# Fitting a minibinder to a Marinomonas acetyltransferase

A methionine in a loop of the target, a GCN5 family acetyltransferase from an unclassified Marinomonas, lay at a meeting point for several parts of a 64-residue minibinder. The binder's amino terminus and its second and third helices all reached this flexible, hydrophobic side chain.

Target sequence: MKEVKEGKAFLESKRLKLRQWQESDLVAFAKLNSDPKVMKFFPNPLGREQSDKLAERLKANISENAYGLWALELLESNTFIGFVGLNKVEVGTGIPDAPMVEIGWRLDASHWGKGYAPEAAKLALDYAFRELKLDEVYSFTSLLNEPSQRVMQKIGMQNTNQDFDHGMLEEGHRLRRHCLYRISSDDWLLTK

Starting binder sequence: MLSKAEIEVATDAQLDSETDMAMRMGGYPDRPVEGLPPEDRRNALRWQRRYRHLEAVVRARRAR

Modelled complex:
Amino acid sequence: MKEVKEGKAFLESKRLKLRQWQESDLVAFAKLNSDPKVMKFFPNPLGREQSDKLAERLKANISENAYGLWALELLESNTFIGFVGLNKVEVGTGIPDAPMVEIGWRLDASHWGKGYAPEAAKLALDYAFRELKLDEVYSFTSLLNEPSQRVMQKIGMQNTNQDFDHGMLEEGHRLRRHCLYRISSDDWLLTK
Amino acid sequence: MLSKAEIEVATDAQLDSETDMAMRMGGYPDRPVEGLPPEDRRNALRWQRRYRHLEAVVRARRAR
Repeated sequence: MKEVKEGKAFLESKRLKLRQWQESDLVAFAKLNSDPKVMKFFPNPLGREQSDKLAERLKANISENAYGLWALELLESNTFIGFVGLNKVEVGTGIPDAPMVEIGWRLDASHWGKGYAPEAAKLALDYAFRELKLDEVYSFTSLLNEPSQRVMQKIGMQNTNQDFDHGMLEEGHRLRRHCLYRISSDDWLLTK
Repeated sequence: MLSKAEIEVATDAQLDSETDMAMRMGGYPDRPVEGLPPEDRRNALRWQRRYRHLEAVVRARRAR
């Protein structure tokens, strides 16, 4: 397993790097987590304390597992712009086909529309299939979250047609119904 | 979602996964609920109770 070091690139593209979280990320992360545009498809924006605790959790997961939801940095300006990465989903969560590994992302709104999410997600998928040797990767989001579904499609994932109700949300909640997308290692490696 | 009974016998990995999902959705226990829309407030309170249960089980296991 690769050891993740603070401030060093873990995965890198022409414009982006996925790396371990660092203290300097916290202000920018809190800003994006409080932005209603970014959090539109989550129950609520986060406060600063909640955002810092989330970053601490994501940092610890990367240290423990050698993968996770990495801090996403724009190389040109050394700017933290959000997170992209992989997360283990266990049996009992109510997500179809668990246990599995999901891919997810959350980017600051001022950096949308530049292809950063698909570019970063492709790095994470390549790592999942080449380094972690996973057979498949999933992603799920609210049916209302069309922008994230477009990213799932751009990176080669296909809708499984296994729509489900997210157990964190009560019956009748506007975001409760979710879709599930998937990509296999065969599809990723043989067609890329 | 693990039931109340399932939480008591869940693996550490299952408890971690439930916790990760809750935190990303904004459901962790110290979250202020004032000012939230009604459905989000009900959901947040539900998750605060659940998170306290998860944490209590983890704490009890560490004490052994």

All structures and substitution effects described here came from computation, not experiment.

The methionine was the target's Met168. In the starting model, the binder's second helix ran across the site, touching the target's Arg57 helix and Glu90–Ile95 loop, while its third helix lay along Met168–Arg174. Each candidate was built on the baseline, the best design up to that point, and compared with it.

## 1. Leu2Ile

As a result of Leu2Ile, predicted affinity increased, and this candidate became the baseline. The binder's Leu2 had rested on the target's Gly92 and shared a backbone hydrogen bond with it, whereas Ile2 made no persistent contact. The binder's Met1 also let go of Gly92, Thr93 and Gly167, while its Met25 picked up the target's His166. These mostly lost contacts did not explain the improvement.

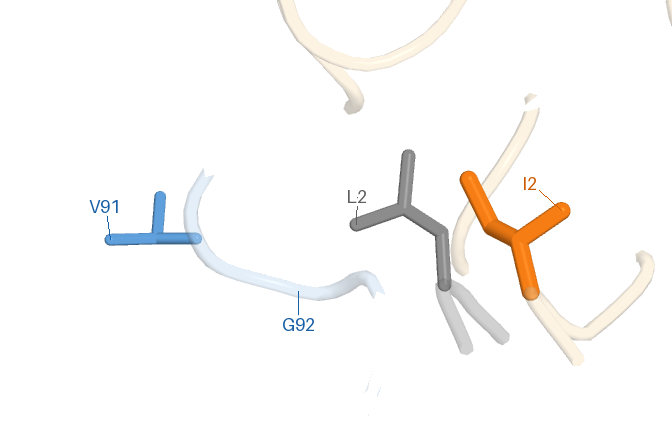
Leu2Ile beside the target's Val91 and Gly92, with the old side chain gray, the new one orange and target residues blue. Only one of the repeated predictions is pictured each time, with dashes for its possible hydrogen bonds; the discussion ignores those that don't recur across predictions.

## 2. Glu39Tyr

Glu39Tyr probably impaired binding severely, according to the prediction, and was discarded. Glu39, in the binder's third helix, had lain against the target's His173 and formed a salt bridge with Arg174. Tyrosine kept the histidine contact but had no charge to offer the arginine, a likely reason for the loss.

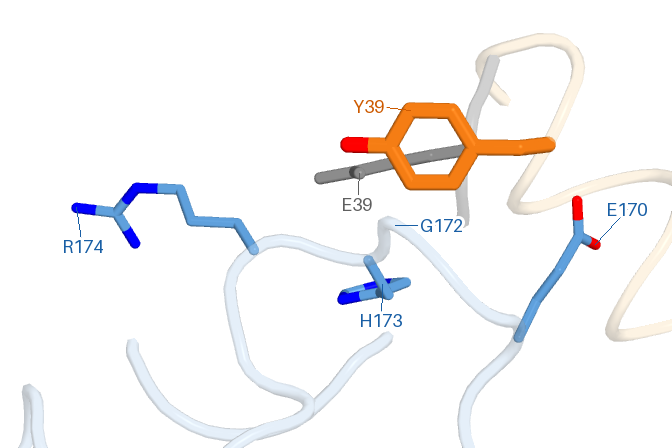
Glu39Tyr with the target's Glu170, Gly172, His173 and Arg174.

## 3. Arg31Glu

Predicted affinity following Arg31Glu was roughly maintained, and the baseline stayed unchanged. The binder's loop residue Arg31 had hydrogen-bonded to the backbone of the target's Pro45 and touched Gln50. Glutamate bonded to the Gly47 backbone instead and lay against Leu46 and Gln50. Tolerance of a charge reversal suggested that this position did not need a positive charge.

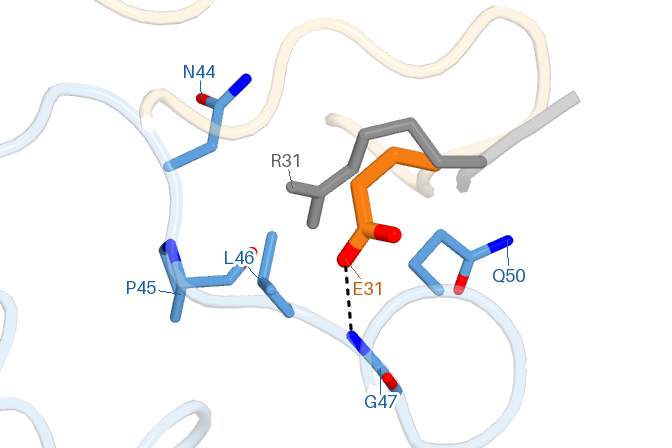
Arg31Glu near the target's Asn44–Gly47 stretch and Gln50.

## 4. Glu39Lys

As a result of Glu39Lys, computed affinity fell sharply, so Glu39 stayed. Lysine only grazed the target's Glu170 and Gly172, giving up the His173 contact and the Arg174 salt bridge. The binder's Asp40 also lost its hydrogen bond to His173. Tyrosine and lysine had both removed the negative charge, which pointed to the value of an acid near Arg174 in this baseline.

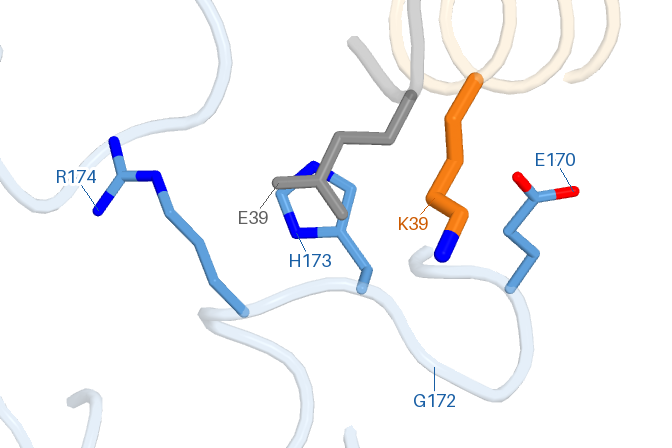
Glu39Lys with the target's Glu170, Gly172, His173 and Arg174.

## 5. Arg31Gly

Arg31Gly was predicted to improve binding and was carried forward. Glycine surrendered the hydrogen bond to the target's Pro45 and merely brushed Gln50. However, the binder's Tyr28 gained packing against the target's Leu46 and a hydrogen bond to the Gln50 backbone. Glycine permits backbone shapes that arginine and glutamate disfavor, so it may have helped the loop settle.

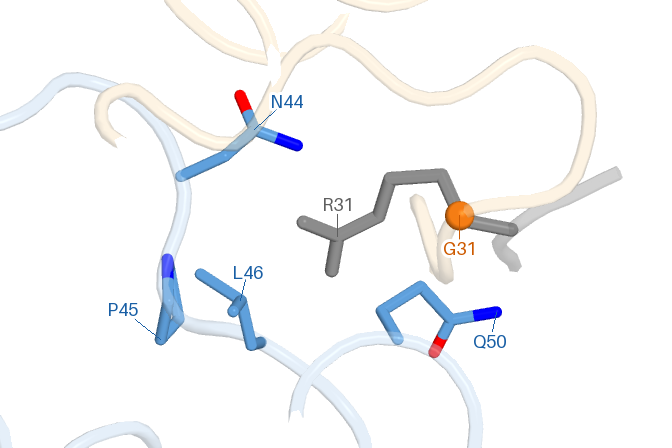
Arg31Gly beside the target's Asn44, Pro45, Leu46 and Gln50.

## 6. Arg24Glu, Asp30Asn and Glu39Lys

Predicted affinity following Arg24Glu, Asp30Asn and Glu39Lys dropped steeply, and the candidate was set aside. The binder could not be placed reliably, leaving its new contacts unknown. In the baseline, Arg24, Asp30 and Glu39 had formed salt bridges with the target's Glu102, Lys53 and Arg174, respectively, and the substitutions reversed or removed those binder charges. Glu39Lys had been very costly alone, so the harm done by the other two could not be judged.

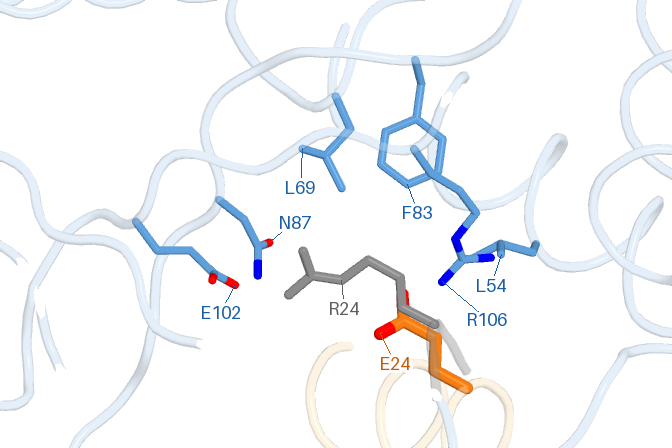
Arg24Glu among the target's Leu54, Leu69, Phe83, Asn87, Glu102 and Arg106.

## 7. Asn43His

As a result of Asn43His, predicted affinity decreased, and the baseline was retained. Asn43, in the binder's third helix, had hydrogen-bonded to the backbone of the target's Met168 and Glu170. Histidine kept the Met168 bond and packed against Leu169, Glu170 and His173, but the binder's Glu39 lost hold of His173 and Arg174. With these neighbors, the larger ring may have disturbed the fit of the helix.

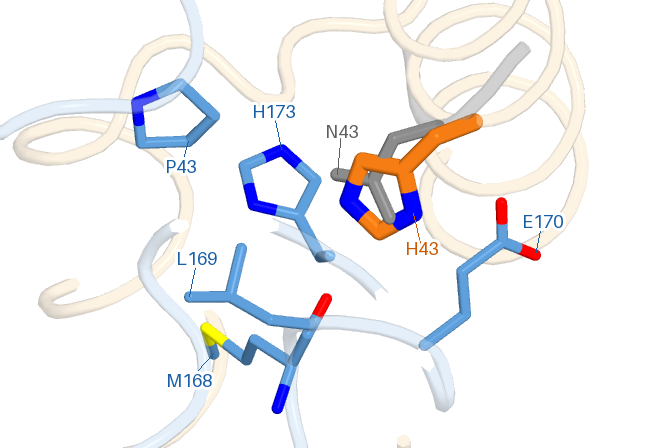
Asn43His with the target's Pro43, Met168, Leu169, Glu170 and His173.

## 8. Glu18Ser, Ala22Leu and Gly26Thr

Together, Glu18Ser, Ala22Leu and Gly26Thr were predicted to impair binding greatly, and none was kept. Glu18 and Ala22, in the binder's second helix, had both pressed against the target's Met168, which Ser18 and Leu22 hardly reached. In the following loop, Thr26 added a backbone hydrogen bond to the target's Asn44, but Tyr28 lost its Leu46 packing and Gln50 bond. Looser packing around Met168 was a plausible cause, though no single substitution could be blamed.

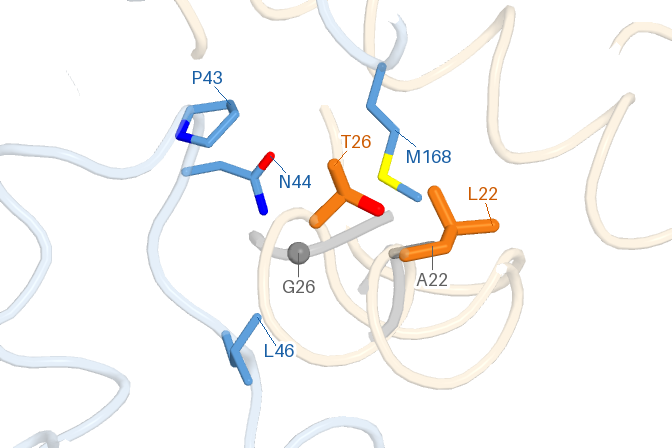
Gly26Thr and Ala22Leu near the target's Pro43, Asn44, Leu46 and Met168.

## 9. Asp16Arg, Asp20Ile and Asn43Gln

Modelled affinity following Asp16Arg, Asp20Ile and Asn43Gln was far below that of the baseline, which stood. Asp16 and Asp20, a turn apart on the binder's second helix, had each formed a salt bridge with the target's Arg57. Arg16 paired with the target's Glu64 instead, and Ile20 only leaned on Asn61. Gln43 preserved the asparagine's hydrogen bonds. Leaving Arg57 without its acidic partners seemed the likeliest cost, although the combination could not establish this.

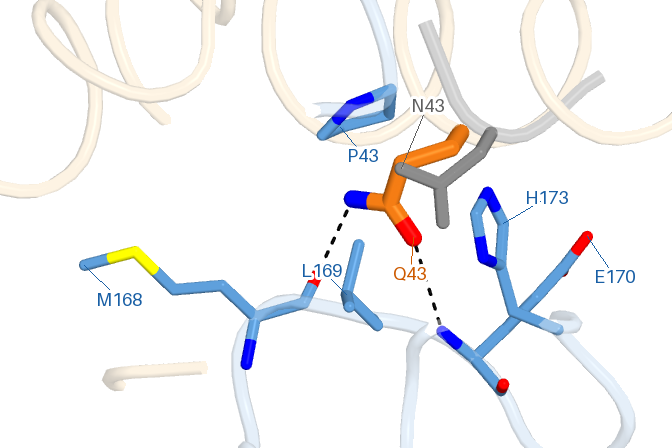
Asn43Gln with the target's Pro43, Met168, Leu169, Glu170 and His173.

## 10. Arg24Leu

As a result of Arg24Leu, computed affinity declined, so Arg24 remained. From the binder's second helix, the arginine had packed against the target's Leu54 and Leu69 while pairing with Glu102. Leucine preserved that packing and a backbone hydrogen bond to Arg106, and also reached Phe83. The extra hydrophobic contact apparently could not make up for the missing salt bridge.

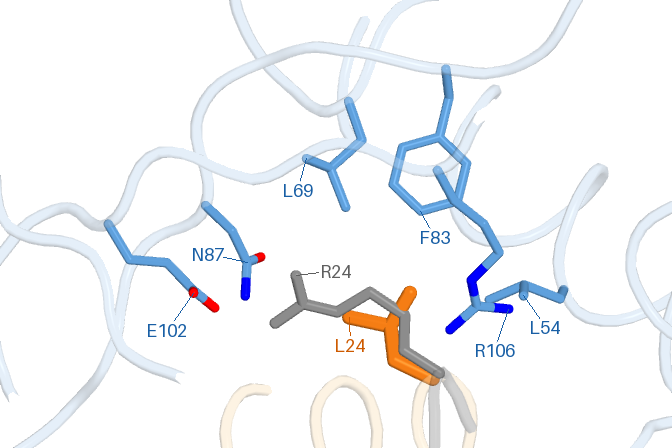
Arg24Leu among the target's Leu54, Leu69, Phe83, Asn87, Glu102 and Arg106.

## 11. Thr19Ile

Thr19Ile probably weakened binding a great deal, by the model's estimate, and was dropped. Threonine and isoleucine both packed against the target's Arg57 from the second helix, so the local contacts offered little explanation. Farther away, the binder's amino terminus rearranged, its Met21 left the target's Met168, and its Met25 left Leu169. The bulkier side chain may have nudged the helix.

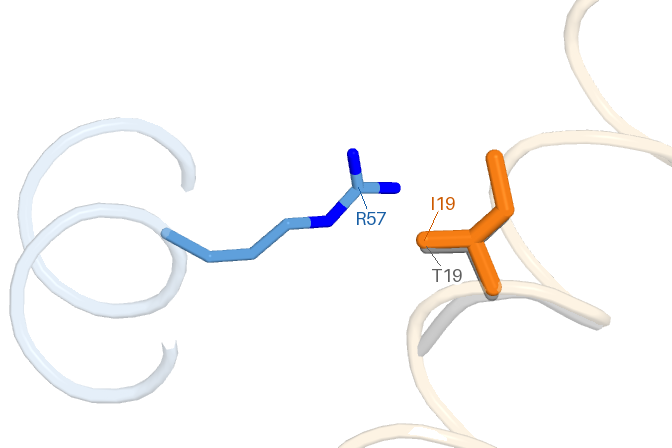
Thr19Ile beside the target's Arg57.

## 12. Met1Leu

Predicted affinity following Met1Leu decreased greatly, and Met1 was retained. The binder's first residue exchanged a backbone hydrogen bond with the target's Gly167 for bonds with Gly92 and Thr93, and Ile2 joined it on Gly92. Meanwhile, the binder's Tyr28 and Trp47 lost contact with the target's Leu46 and Pro43, respectively. The size of the penalty was hard to explain, but extra terminal hydrogen bonds were evidently no guarantee of improvement.

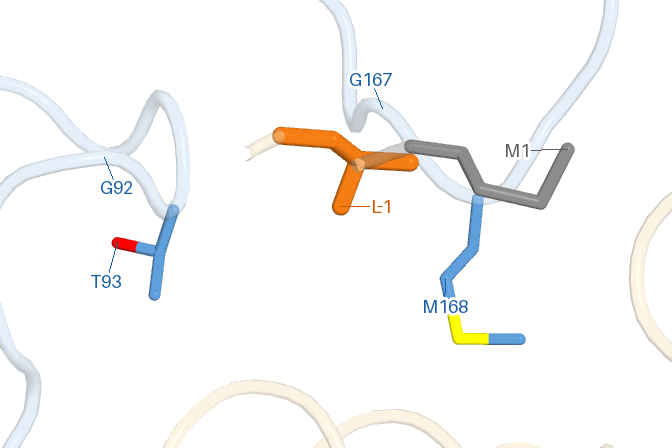
Met1Leu with the target's Gly92, Thr93, Gly167 and Met168.

## 13. Tyr28Arg

As a result of Tyr28Arg, predicted affinity fell a long way, and the candidate was not adopted. The binder's loop tyrosine had covered the target's Leu46 and Gln50 and hydrogen-bonded to the Gln50 backbone. Arginine still touched Gln50, but bonded to the Pro45 backbone and abandoned Leu46. A broad aromatic ring probably suited this partly hydrophobic surface better than a flexible, charged chain.

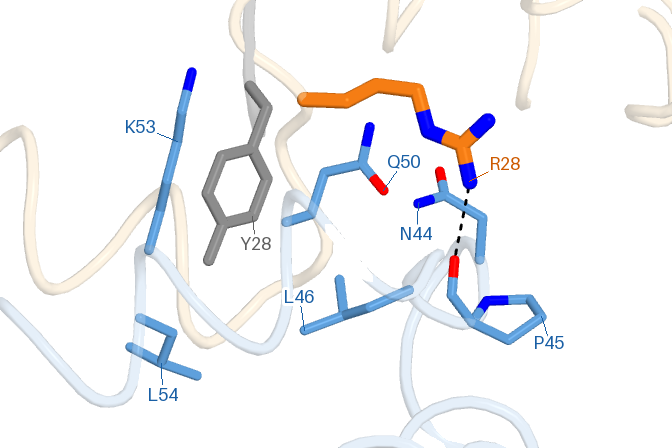
Tyr28Arg near the target's Asn44–Leu46 stretch, Gln50, Lys53 and Leu54.

## 14. Asp20Ser

Asp20Ser was predicted to impair binding severely, so Asp20 stayed. The binder's aspartate had formed a salt bridge with the target's Arg57 and a hydrogen bond with Asn61. Serine offered only a neutral hydrogen bond to Arg57. Consistent with the combination containing Asp20Ile, this suggested that the position needed a negative charge and that polarity alone was insufficient.

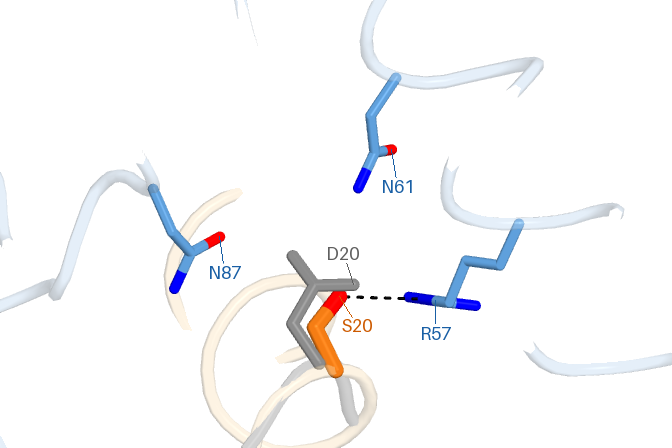
Asp20Ser with the target's Arg57, Asn61 and Asn87.

## 15. Glu18Phe, Asn43His and Trp47Met

Predicted affinity following Glu18Phe, Asn43His and Trp47Met increased, and all three entered the baseline. Where the binder's Glu18 had touched only the target's Met168, Phe18 spanned Gly92, Thr93 and Met168. His43 gave up the asparagine's bond to Met168, but hydrogen-bonded to Glu170 and packed against Gly172 and His173. Met47 kept the tryptophan's contact with the target's Pro43 and traded Met168 for Leu169, Glu170 and His173.

Asn43His had been unfavorable alone. Perhaps the slimmer residue one turn away at position 47 made room for it, or perhaps the other substitutions outweighed its cost. The gain could be credited only to the set.

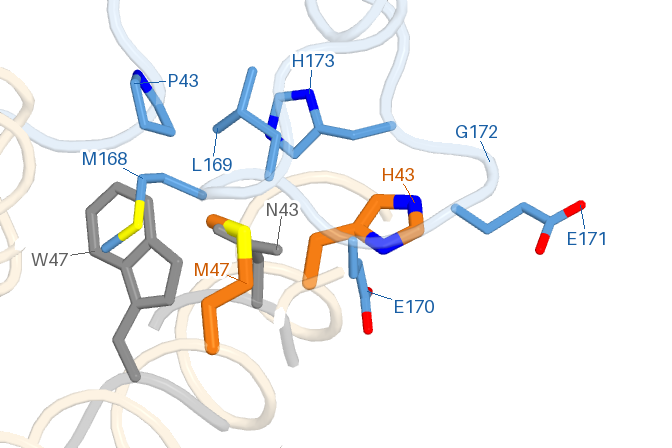
Asn43His and Trp47Met with the target's Pro43 and Met168–His173 stretch.

## 16. Ala13Lys, Gln14His and Gly26Ala

As a result of Ala13Lys, Gln14His and Gly26Ala, computed affinity dropped sharply, and the baseline stood. Near the start of the binder's second helix, Lys13 packed against the target's Glu90 as alanine had, without forming a salt bridge. His14 lost the glutamine's packing and hydrogen bond at the target's Val91. Ala26, like glycine, scarcely touched the target. The binder also shifted as a whole, and the cause could not be narrowed to one substitution.

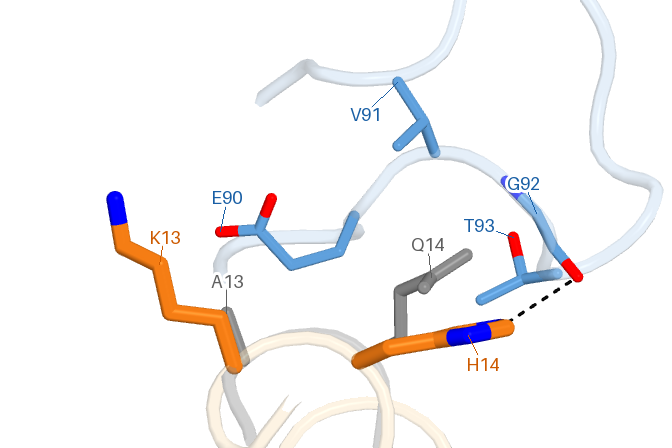
Gln14His and Ala13Lys beside the target's Glu90–Thr93 stretch.

## 17. Met47Pro

Met47Pro probably damaged binding heavily, according to the prediction, and was rejected. The binder's methionine had nestled against the target's Pro43, Leu169, Glu170 and His173, whereas proline only skimmed Glu170. Proline also lacks the backbone hydrogen that a helix normally uses for hydrogen bonding. It may therefore have both removed packing and distorted the third helix, where Gln48 lost its bond to the target's Asn44.

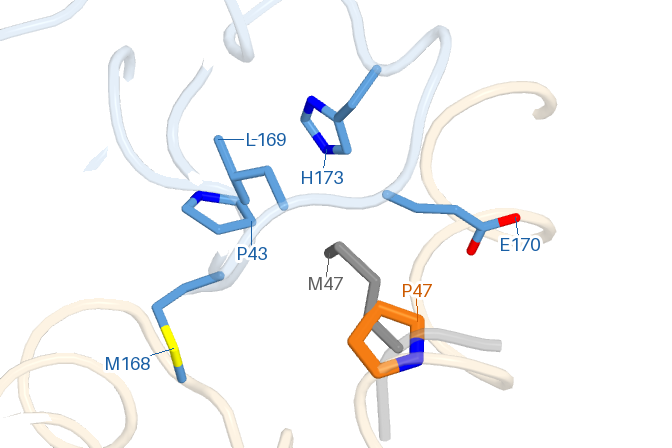
Met47Pro with the target's Pro43, Met168, Leu169, Glu170 and His173.

## 18. Asp16Glu

Predicted affinity following Asp16Glu was about level with the baseline, which kept Asp16. The binder's glutamate reproduced both the salt bridge and the backbone hydrogen bond with the target's Arg57. With the charge preserved, the extra methylene group seemed to matter little.

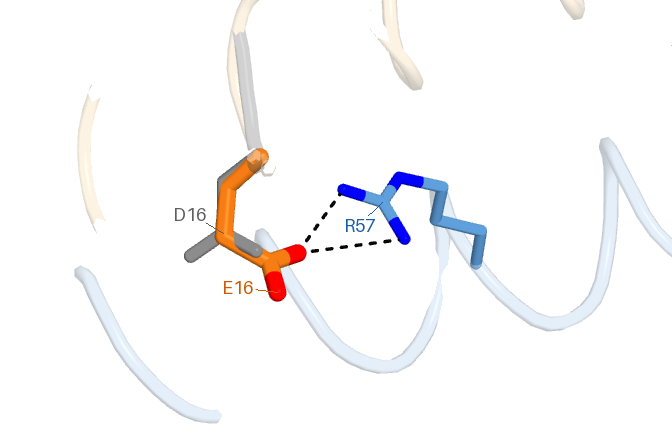
Asp16Glu beside the target's Arg57.

## What the predictions favored

The best design was candidate 15, which carried Leu2Ile, Glu18Phe, Arg31Gly, Asn43His and Trp47Met. Its interface was modelled with confidence, and it was predicted to bind far better than the starting design.

Final binder sequence: MISKAEIEVATDAQLDSFTDMAMRMGGYPDGPVEGLPPEDRRHALRMQRRYRHLEAVVRARRAR

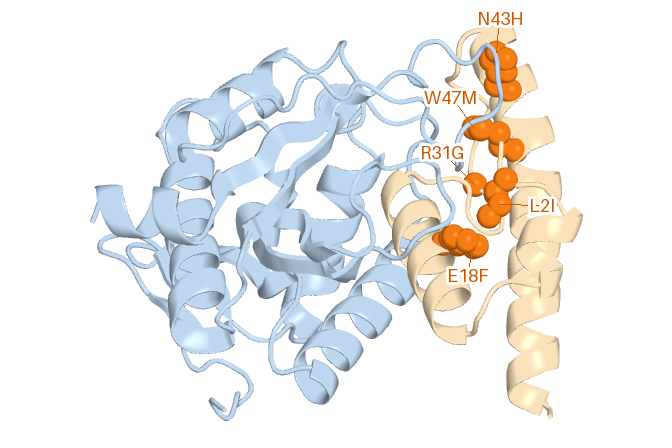
The final complex, with the target pale blue, the binder pale orange and side chains that differ from the start as orange spheres.

The predictions favored matched charges along the binder's second helix: aspartate at 20 and either acid at 16 for the target's Arg57, and arginine at 24 to pass Leu54 and Leu69 and reach Glu102. On the third helix, Asp40 paired with the target's Arg174, and Arg46 with Glu170.

Around the target's Met168 and Leu169, the favored design supplied hydrophobic and aromatic side chains from Met1, Phe18, Met21, Met25, Met47 and Tyr51. Phe18, His43 and Met47 were supported as a group. The binder also did best with isoleucine at 2, threonine at 19 and glycine at 31. Tyr28 and Glu39 were costly to replace in earlier baselines, although neither held a clear target contact in the final model.

The predictions argued against removing the charges at binder positions 20, 24 and 39, placing proline at 47, or introducing His43 alone. They also argued against assuming that a modest swap is safe, since Met1Leu and Thr19Ile each carried a large predicted penalty.